Interviewer: The target is a bacterial RNA 2',3'-cyclic phosphodiesterase: MRTFIAIDLSPEIKDNLVTLVNRLKPLGRNVKWVTKENYHLTLKFLGEISESEVAEVKNTLAEIASRHHSFNLLLKGAGSFPPGSSRMRIVWAGITGEDELLSLEKEIETGLEKKGFPKEDRPFSPHLTIGRVKMPEKQEKLASELIKNNQLELGSMVVRELTFFQSILHPQGPEYRVISRHLLS

The starting design, our first reference, is a 65-residue minibinder: MNEALRQFLDQLEKAPNDPERFDAFEDTAGPILRALLKDEGLSEEERQYVRAMAKFYFGIDFEEQ

Predicted starting complex, target first:
Amino acid sequence: MRTFIAIDLSPEIKDNLVTLVNRLKPLGRNVKWVTKENYHLTLKFLGEISESEVAEVKNTLAEIASRHHSFNLLLKGAGSFPPGSSRMRIVWAGITGEDELLSLEKEIETGLEKKGFPKEDRPFSPHLTIGRVKMPEKQEKLASELIKNNQLELGSMVVRELTFFQSILHPQGPEYRVISRHLLS
Amino acid sequence: MNEALRQFLDQLEKAPNDPERFDAFEDTAGPILRALLKDEGLSEEERQYVRAMAKFYFGIDFEEQ
Repeated sequence: MRTFIAIDLSPEIKDNLVTLVNRLKPLGRNVKWVTKENYHLTLKFLGEISESEVAEVKNTLAEIASRHHSFNLLLKGAGSFPPGSSRMRIVWAGITGEDELLSLEKEIETGLEKKGFPKEDRPFSPHLTIGRVKMPEKQEKLASELIKNNQLELGSMVVRELTFFQSILHPQGPEYRVISRHLLS
Repeated sequence: MNEALRQFLDQLEKAPNDPERFDAFEDTAGPILRALLKDEGLSEEERQYVRAMAKFYFGIDFEEQ
């Protein structure tokens, strides 16, 4: 099954993201906006793994979660990758105050490496995908609005758990199913 | 599942979280999807899946064969 490890966002944060997305929707063209139920902050993508590997990941996440305190997560700002109007491909919401998040991500990478799951070569750069541009075209109104909102406060939440997700890529969009949840200390 | 299709799906899911990987992937996604549709190892079910994915994720409408 295809899998990843993430922080599921609080309902209040998801509502704030929906409010932002509703303001952005009329300004963009050919953008598939992430639906409310699919908002999450990915910590590690595992891809296709076996049933025995699923069990190993669950045990490793439970161990890591037992040692990591709950912490605050702050969402702030909107932007795009690449930035600007002519090549925009991803619309994102920003994460700040991320020291404990970076620590947790590092523990997951290290803990799973000891179990034979490869580490990611690239640095973790936390951000939330809220939209995907299907076809490249000029997005001048959307880009301008993202700049106006690059410091927008989107709220805070307490991260109380890790979520282990199955990903099912339907032709009509992704579906994410919870495999397990692991309470932090 | 066809191995090339599996690798494409891994990139599709991973790329949004890595800006450099996403940029390179998006420039090559159309050509990769077209090559997948010509792969004789793809089942008819997998071909229909690739066409639907191309339309939904990239706005590419491939002609059926």

Where is the site?

Designer: It spans target strands bearing R2, F45, F81, R89 and R132, and loops around E120 and P171. All structures and outcomes here are computed, not measured.

Interviewer: What do the binder substitutions P19D, Y49K and Y57F do?

Designer: The starting design has no reliable placement, so these residues in helices 2 and 3 have no assignable partners. The mutant is predicted to bind worse. It cannot be placed either, leaving the reason unclear.

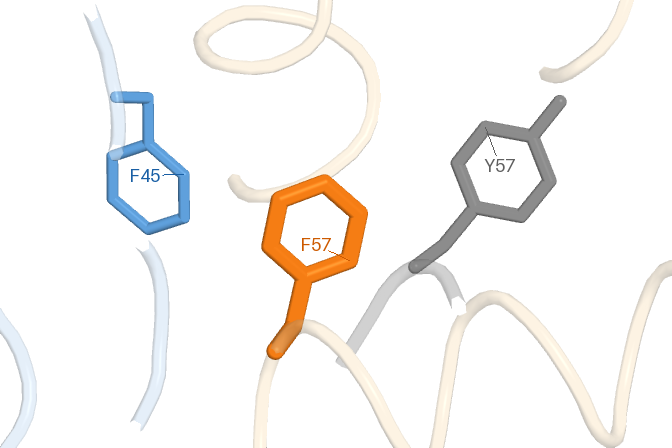
Y57F near target F45, with the old binder overlaid on the new pose (old side chain gray, new orange, target blue). Each close-up shows one of several predicted models, with close polar atoms joined by dashes; some don't hold up in repeat predictions, and the text doesn't count them.

Interviewer: And K14R, in helix 1?

Designer: K14 likewise has no defined contacts. This mutant is predicted to bind better and becomes the reference. R14 lies against target F45 and forms a salt bridge with E120; its flat, charged tip probably suits both ring and acid.

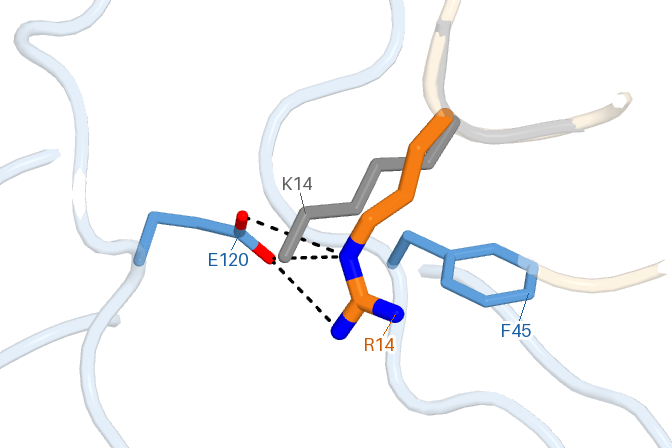
K14R beside target F45 and E120.

Interviewer: What about P19H, Y57E and F58N?

Designer: P19 rests on target F81 and H127, while Y57 and F58 graze K134 and its surroundings. Predicted binding is far worse, with no dependable pose. Making these positions more polar may be responsible, but their effects cannot be separated.

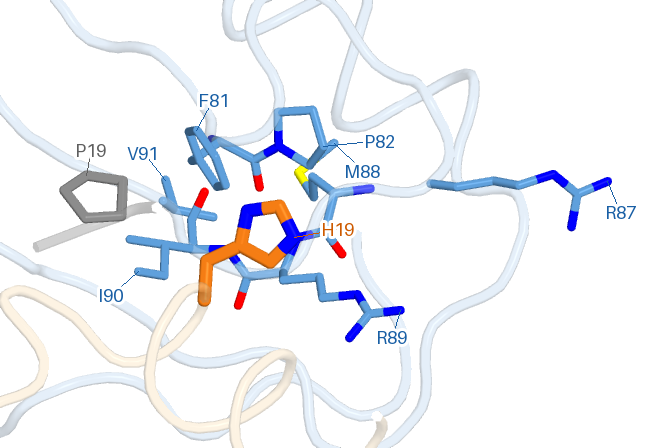
P19H, overlaid on the earlier pose, near target F81, R89 and I90.

Interviewer: How do L9F, P16I and F56V fare?

Designer: L9 touches target R2 and L169, P16 meets H127 and T129, and F56 covers K32 and P171 through G173. The mutant is predicted to bind far worse. It has no settled position; since all three remain nonpolar, shape may be the problem.

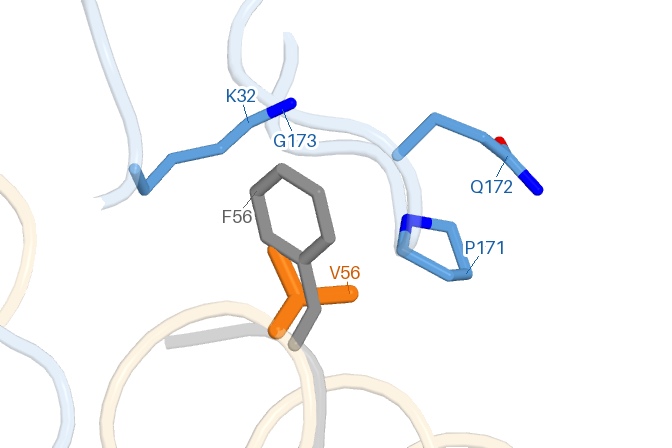
F56V beside target K32, P171, Q172 and G173.

Interviewer: And E26Q alone?

Designer: E26, in helix 2, contacts target R89 and pairs with the charge of R132. Predicted binding is about the same, so E26 stays. Glutamine keeps the R89 contact and hydrogen-bonds to R132, suggesting the charge is dispensable.

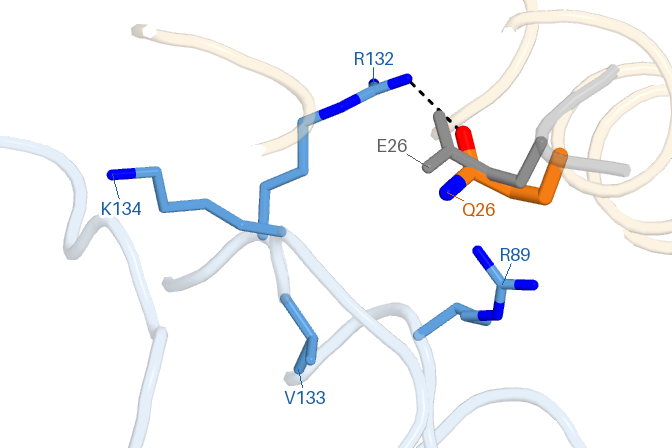
E26Q near target R89 and R132.

Interviewer: What happens with E13A, P16L and F22W?

Designer: E13 forms a salt bridge with target R2, hydrogen-bonds to S167 and touches F45 and L169. P16 meets H127 and T129, and F22 lies on R89 and I90. This mutant is predicted to bind far better, and all three substitutions carry forward.

A13 fits against target R2 and F45. L16 touches R132 and P174, its backbone hydrogen-bonding to R132. W22 adds contact with R132 and a hydrogen bond to the V133 backbone. A closer overall fit seems likely, though no single substitution can take the credit.

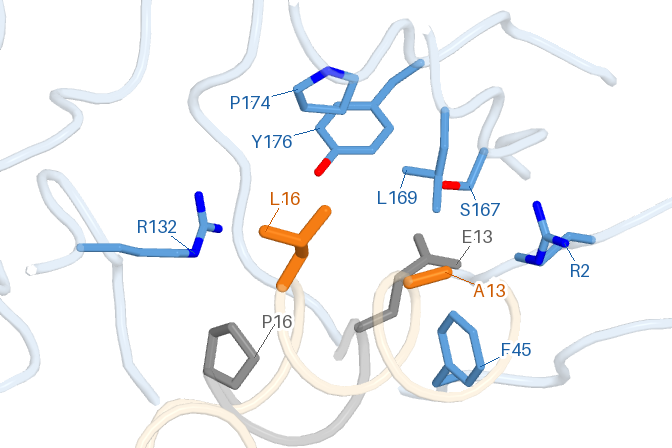
E13A and P16L among target R2, F45, R132 and P174.

Interviewer: What does F56Y do?

Designer: F56, in helix 3, covers target K32 and the P171 turn. The mutant is predicted to bind about equally well and is not kept. Tyrosine retains those contacts and hydrogen-bonds to the Q172 backbone, perhaps merely replacing a bond to water.

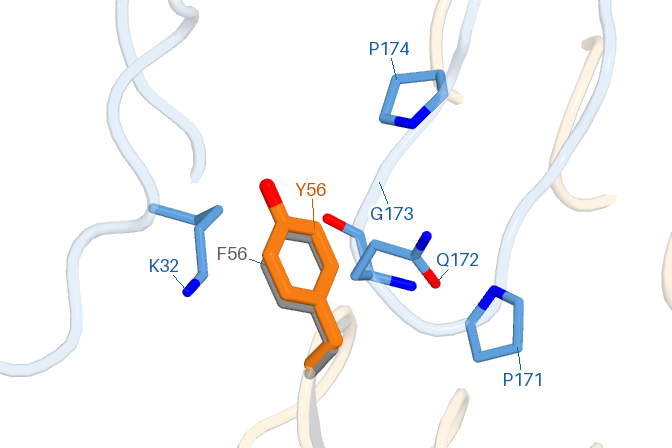
F56Y beside target K32, P171 and Q172.

Interviewer: And D10N, R21M and A52D?

Designer: D10 pairs with target R2 but sits near acidic E48. R21 pairs with E120 and D121 but sits near basic R122, and A52 touches P171. Predicted binding hardly changes, so the reference stands. N10 still touches R2, M21 brushes R122, D52 stays on P171, and binder R6 pairs with E48. Lost attractions may be offset by that pairing and reduced repulsion.

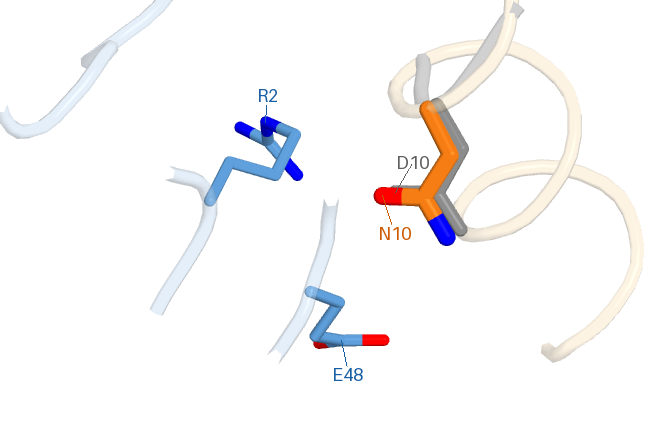
D10N near target R2 and E48.

Interviewer: How about L16F, D18E and F56R?

Designer: L16 contacts target R132 and P174, D18 in the binder's loop pairs with R122, and F56 lies against K32 and the P171 turn. Binding is predicted to be far worse, and no reliable pose remains. Phenylalanine might crowd position 16, or R56 might repel target K32.

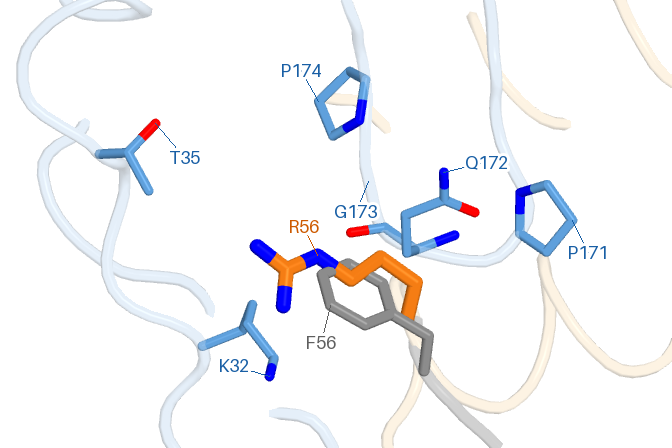
F56R, overlaid on the earlier pose, near target K32 and P171.

Interviewer: What comes of P19M, E26Q and A52G?

Designer: P19 now touches target I90, E26 pairs with R89 and contacts K134, and A52 meets P171. The mutant is predicted to bind better and becomes the reference. M19 reaches F81, I90 and H127, Q26 hydrogen-bonds to the V133 backbone, and G52 only grazes P171. Binder W22 gains a hydrogen bond to the target's R89 backbone. Methionine's reach is a plausible contributor, but it is never tested alone.

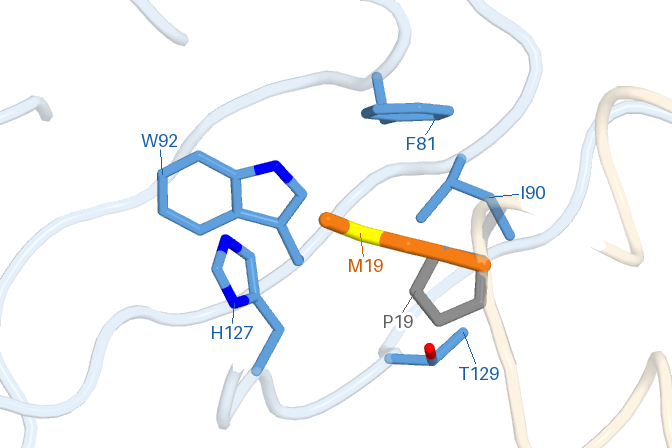
P19M among target F81, I90 and H127.

Interviewer: And L9W, A13E and Y57S?

Designer: L9 touches target L169, and A13 meets R2 and F45. Y57 lies on G173 and P174, hydrogen-bonding to the H170 and G173 backbones. The prediction is far worse binding. W9 adds contact with R2, and E13 regains its bonds to R2 and S167, but S57 merely brushes K32 and K134. Losing tyrosine's hold, or crowding helix 1, may outweigh the gains.

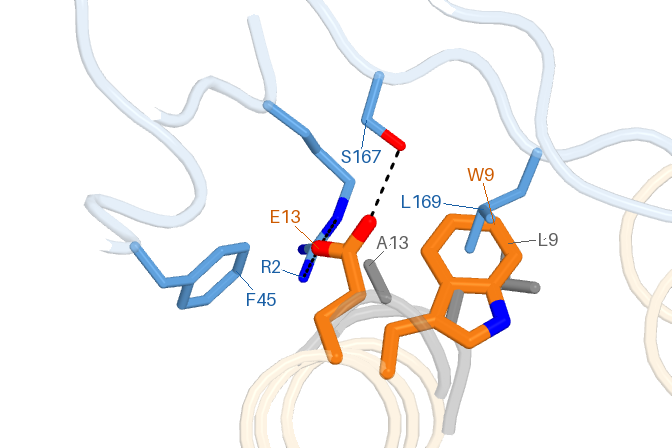
A13E and L9W near target R2, F45, S167 and L169.

Interviewer: What about D10E, L16Q and D23E?

Designer: D10 pairs with target R2, L16 contacts R132 and P174, and D23 touches F81 and pairs with R89. This mutant is predicted to bind far worse. E10 hydrogen-bonds to the E48 backbone and E23 reaches P82, but both salt bridges vanish, and Q16 loses P174. Acid length and a nonpolar residue at 16 may both matter.

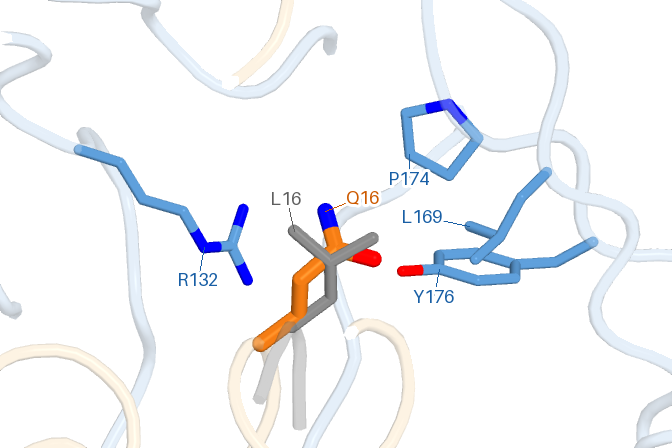
L16Q near target R132 and P174.

Interviewer: How do D18A, Y49H and K55L compare?

Designer: D18 pairs with target R122, Y49 touches P171 and hydrogen-bonds to the L169 backbone, and K55 grazes K134. Predicted binding is worse. H49 and L55 keep similar contacts, but A18 has no lasting partner, and binder M53 and F56 lose P171. The missing salt bridge or a looser helix 3 could explain it.

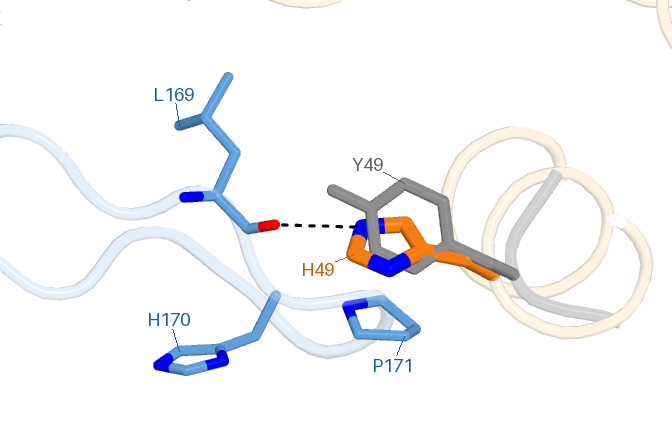
Y49H beside target L169, H170 and P171.

Interviewer: And D10Q by itself?

Designer: D10 is attracted by target R2 and repelled by E48. The mutant is predicted to bind much as before, so D10 stays. Q10 touches G47 and hydrogen-bonds to the E48 backbone, which, with the repulsion gone, may make up for the salt bridge.

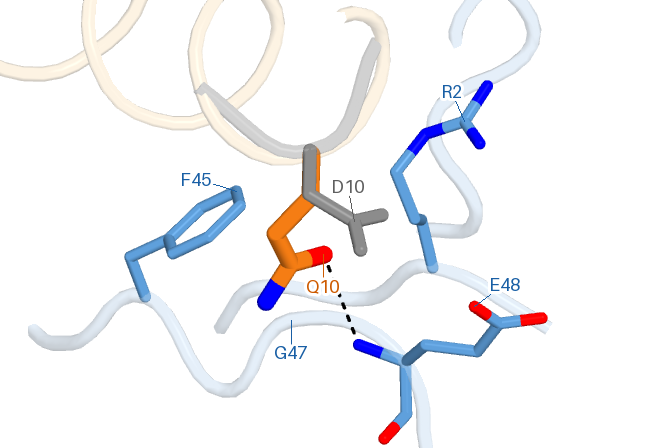
D10Q near target R2, G47 and E48.

Interviewer: What do A13L, D18Y and D23E give?

Designer: A13 meets target R2 and F45, while D18 and D23 pair with R122 and R89 respectively. This mutant is predicted to bind worse. L13 spreads to F4, S167 and L169, and Y18 reaches T42, F45 and E120, but both salt bridges disappear. The added contact apparently fails to compensate.

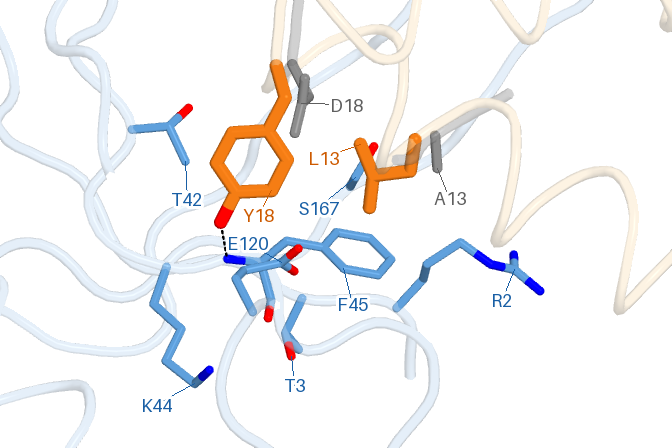
A13L and D18Y among target R2, T42, F45 and E120.

Interviewer: And A13L, L16Q and N17V?

Designer: A13 meets target R2 and F45, and L16 contacts R132 and P174. N17 nestles against F4, T42 and F45, hydrogen-bonding to H40 and T42. Binding is predicted to be far worse. L13 adds S167, but Q16 loses P174, and V17 loses F4 and the hydrogen bonds. Putting a polar group at 16 and removing one at 17 probably mismatches this surface.

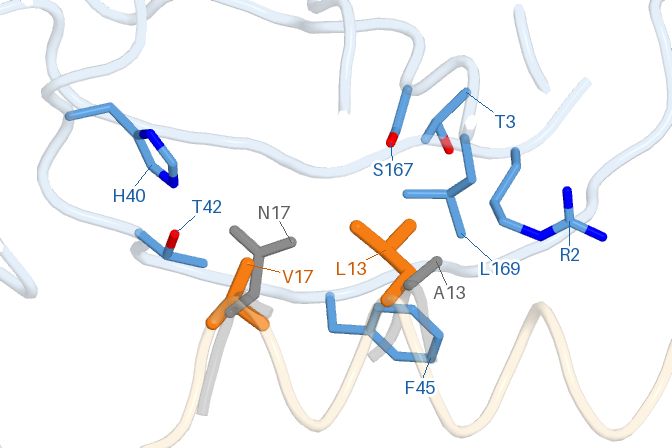
N17V and A13L near target R2, H40, T42 and F45.

Interviewer: Which design comes out best?

Designer: The one carrying E13A, K14R, P16L, P19M, F22W, E26Q and A52G. It has a confidently modelled interface and is predicted to bind far better than the start: MNEALRQFLDQLARALNDMERWDAFQDTAGPILRALLKDEGLSEEERQYVRGMAKFYFGIDFEEQ

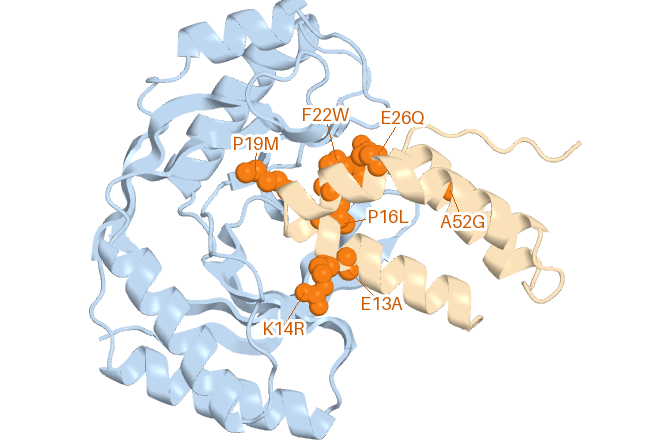
The final complex, with the target pale blue, the binder pale orange and side chains that differ from the start as orange spheres.

Interviewer: So what does this target want from a binder?

Designer: In helix 1, the predictions favor arginine at 14 against target F45 and E120, the only gain traced to one substitution. Grouped changes point to a small residue at 13, leucine at 16 against target R132 and P174, and asparagine at 17 for target H40 and T42.

Further along, they favor methionine at 19 and tryptophan at 22 around target I90, short acids at 18 and 23 for target R122 and R89, and aromatic rings at 56 and 57 on the target's P171 turn. Binder positions 10 and 26 accept either an acid or an amide.

The predictions disfavor combinations that enlarge 13, make 16 polar or aromatic, remove the amide at 17, replace the aspartates at 18 or 23, or strip the rings from 56 or 57.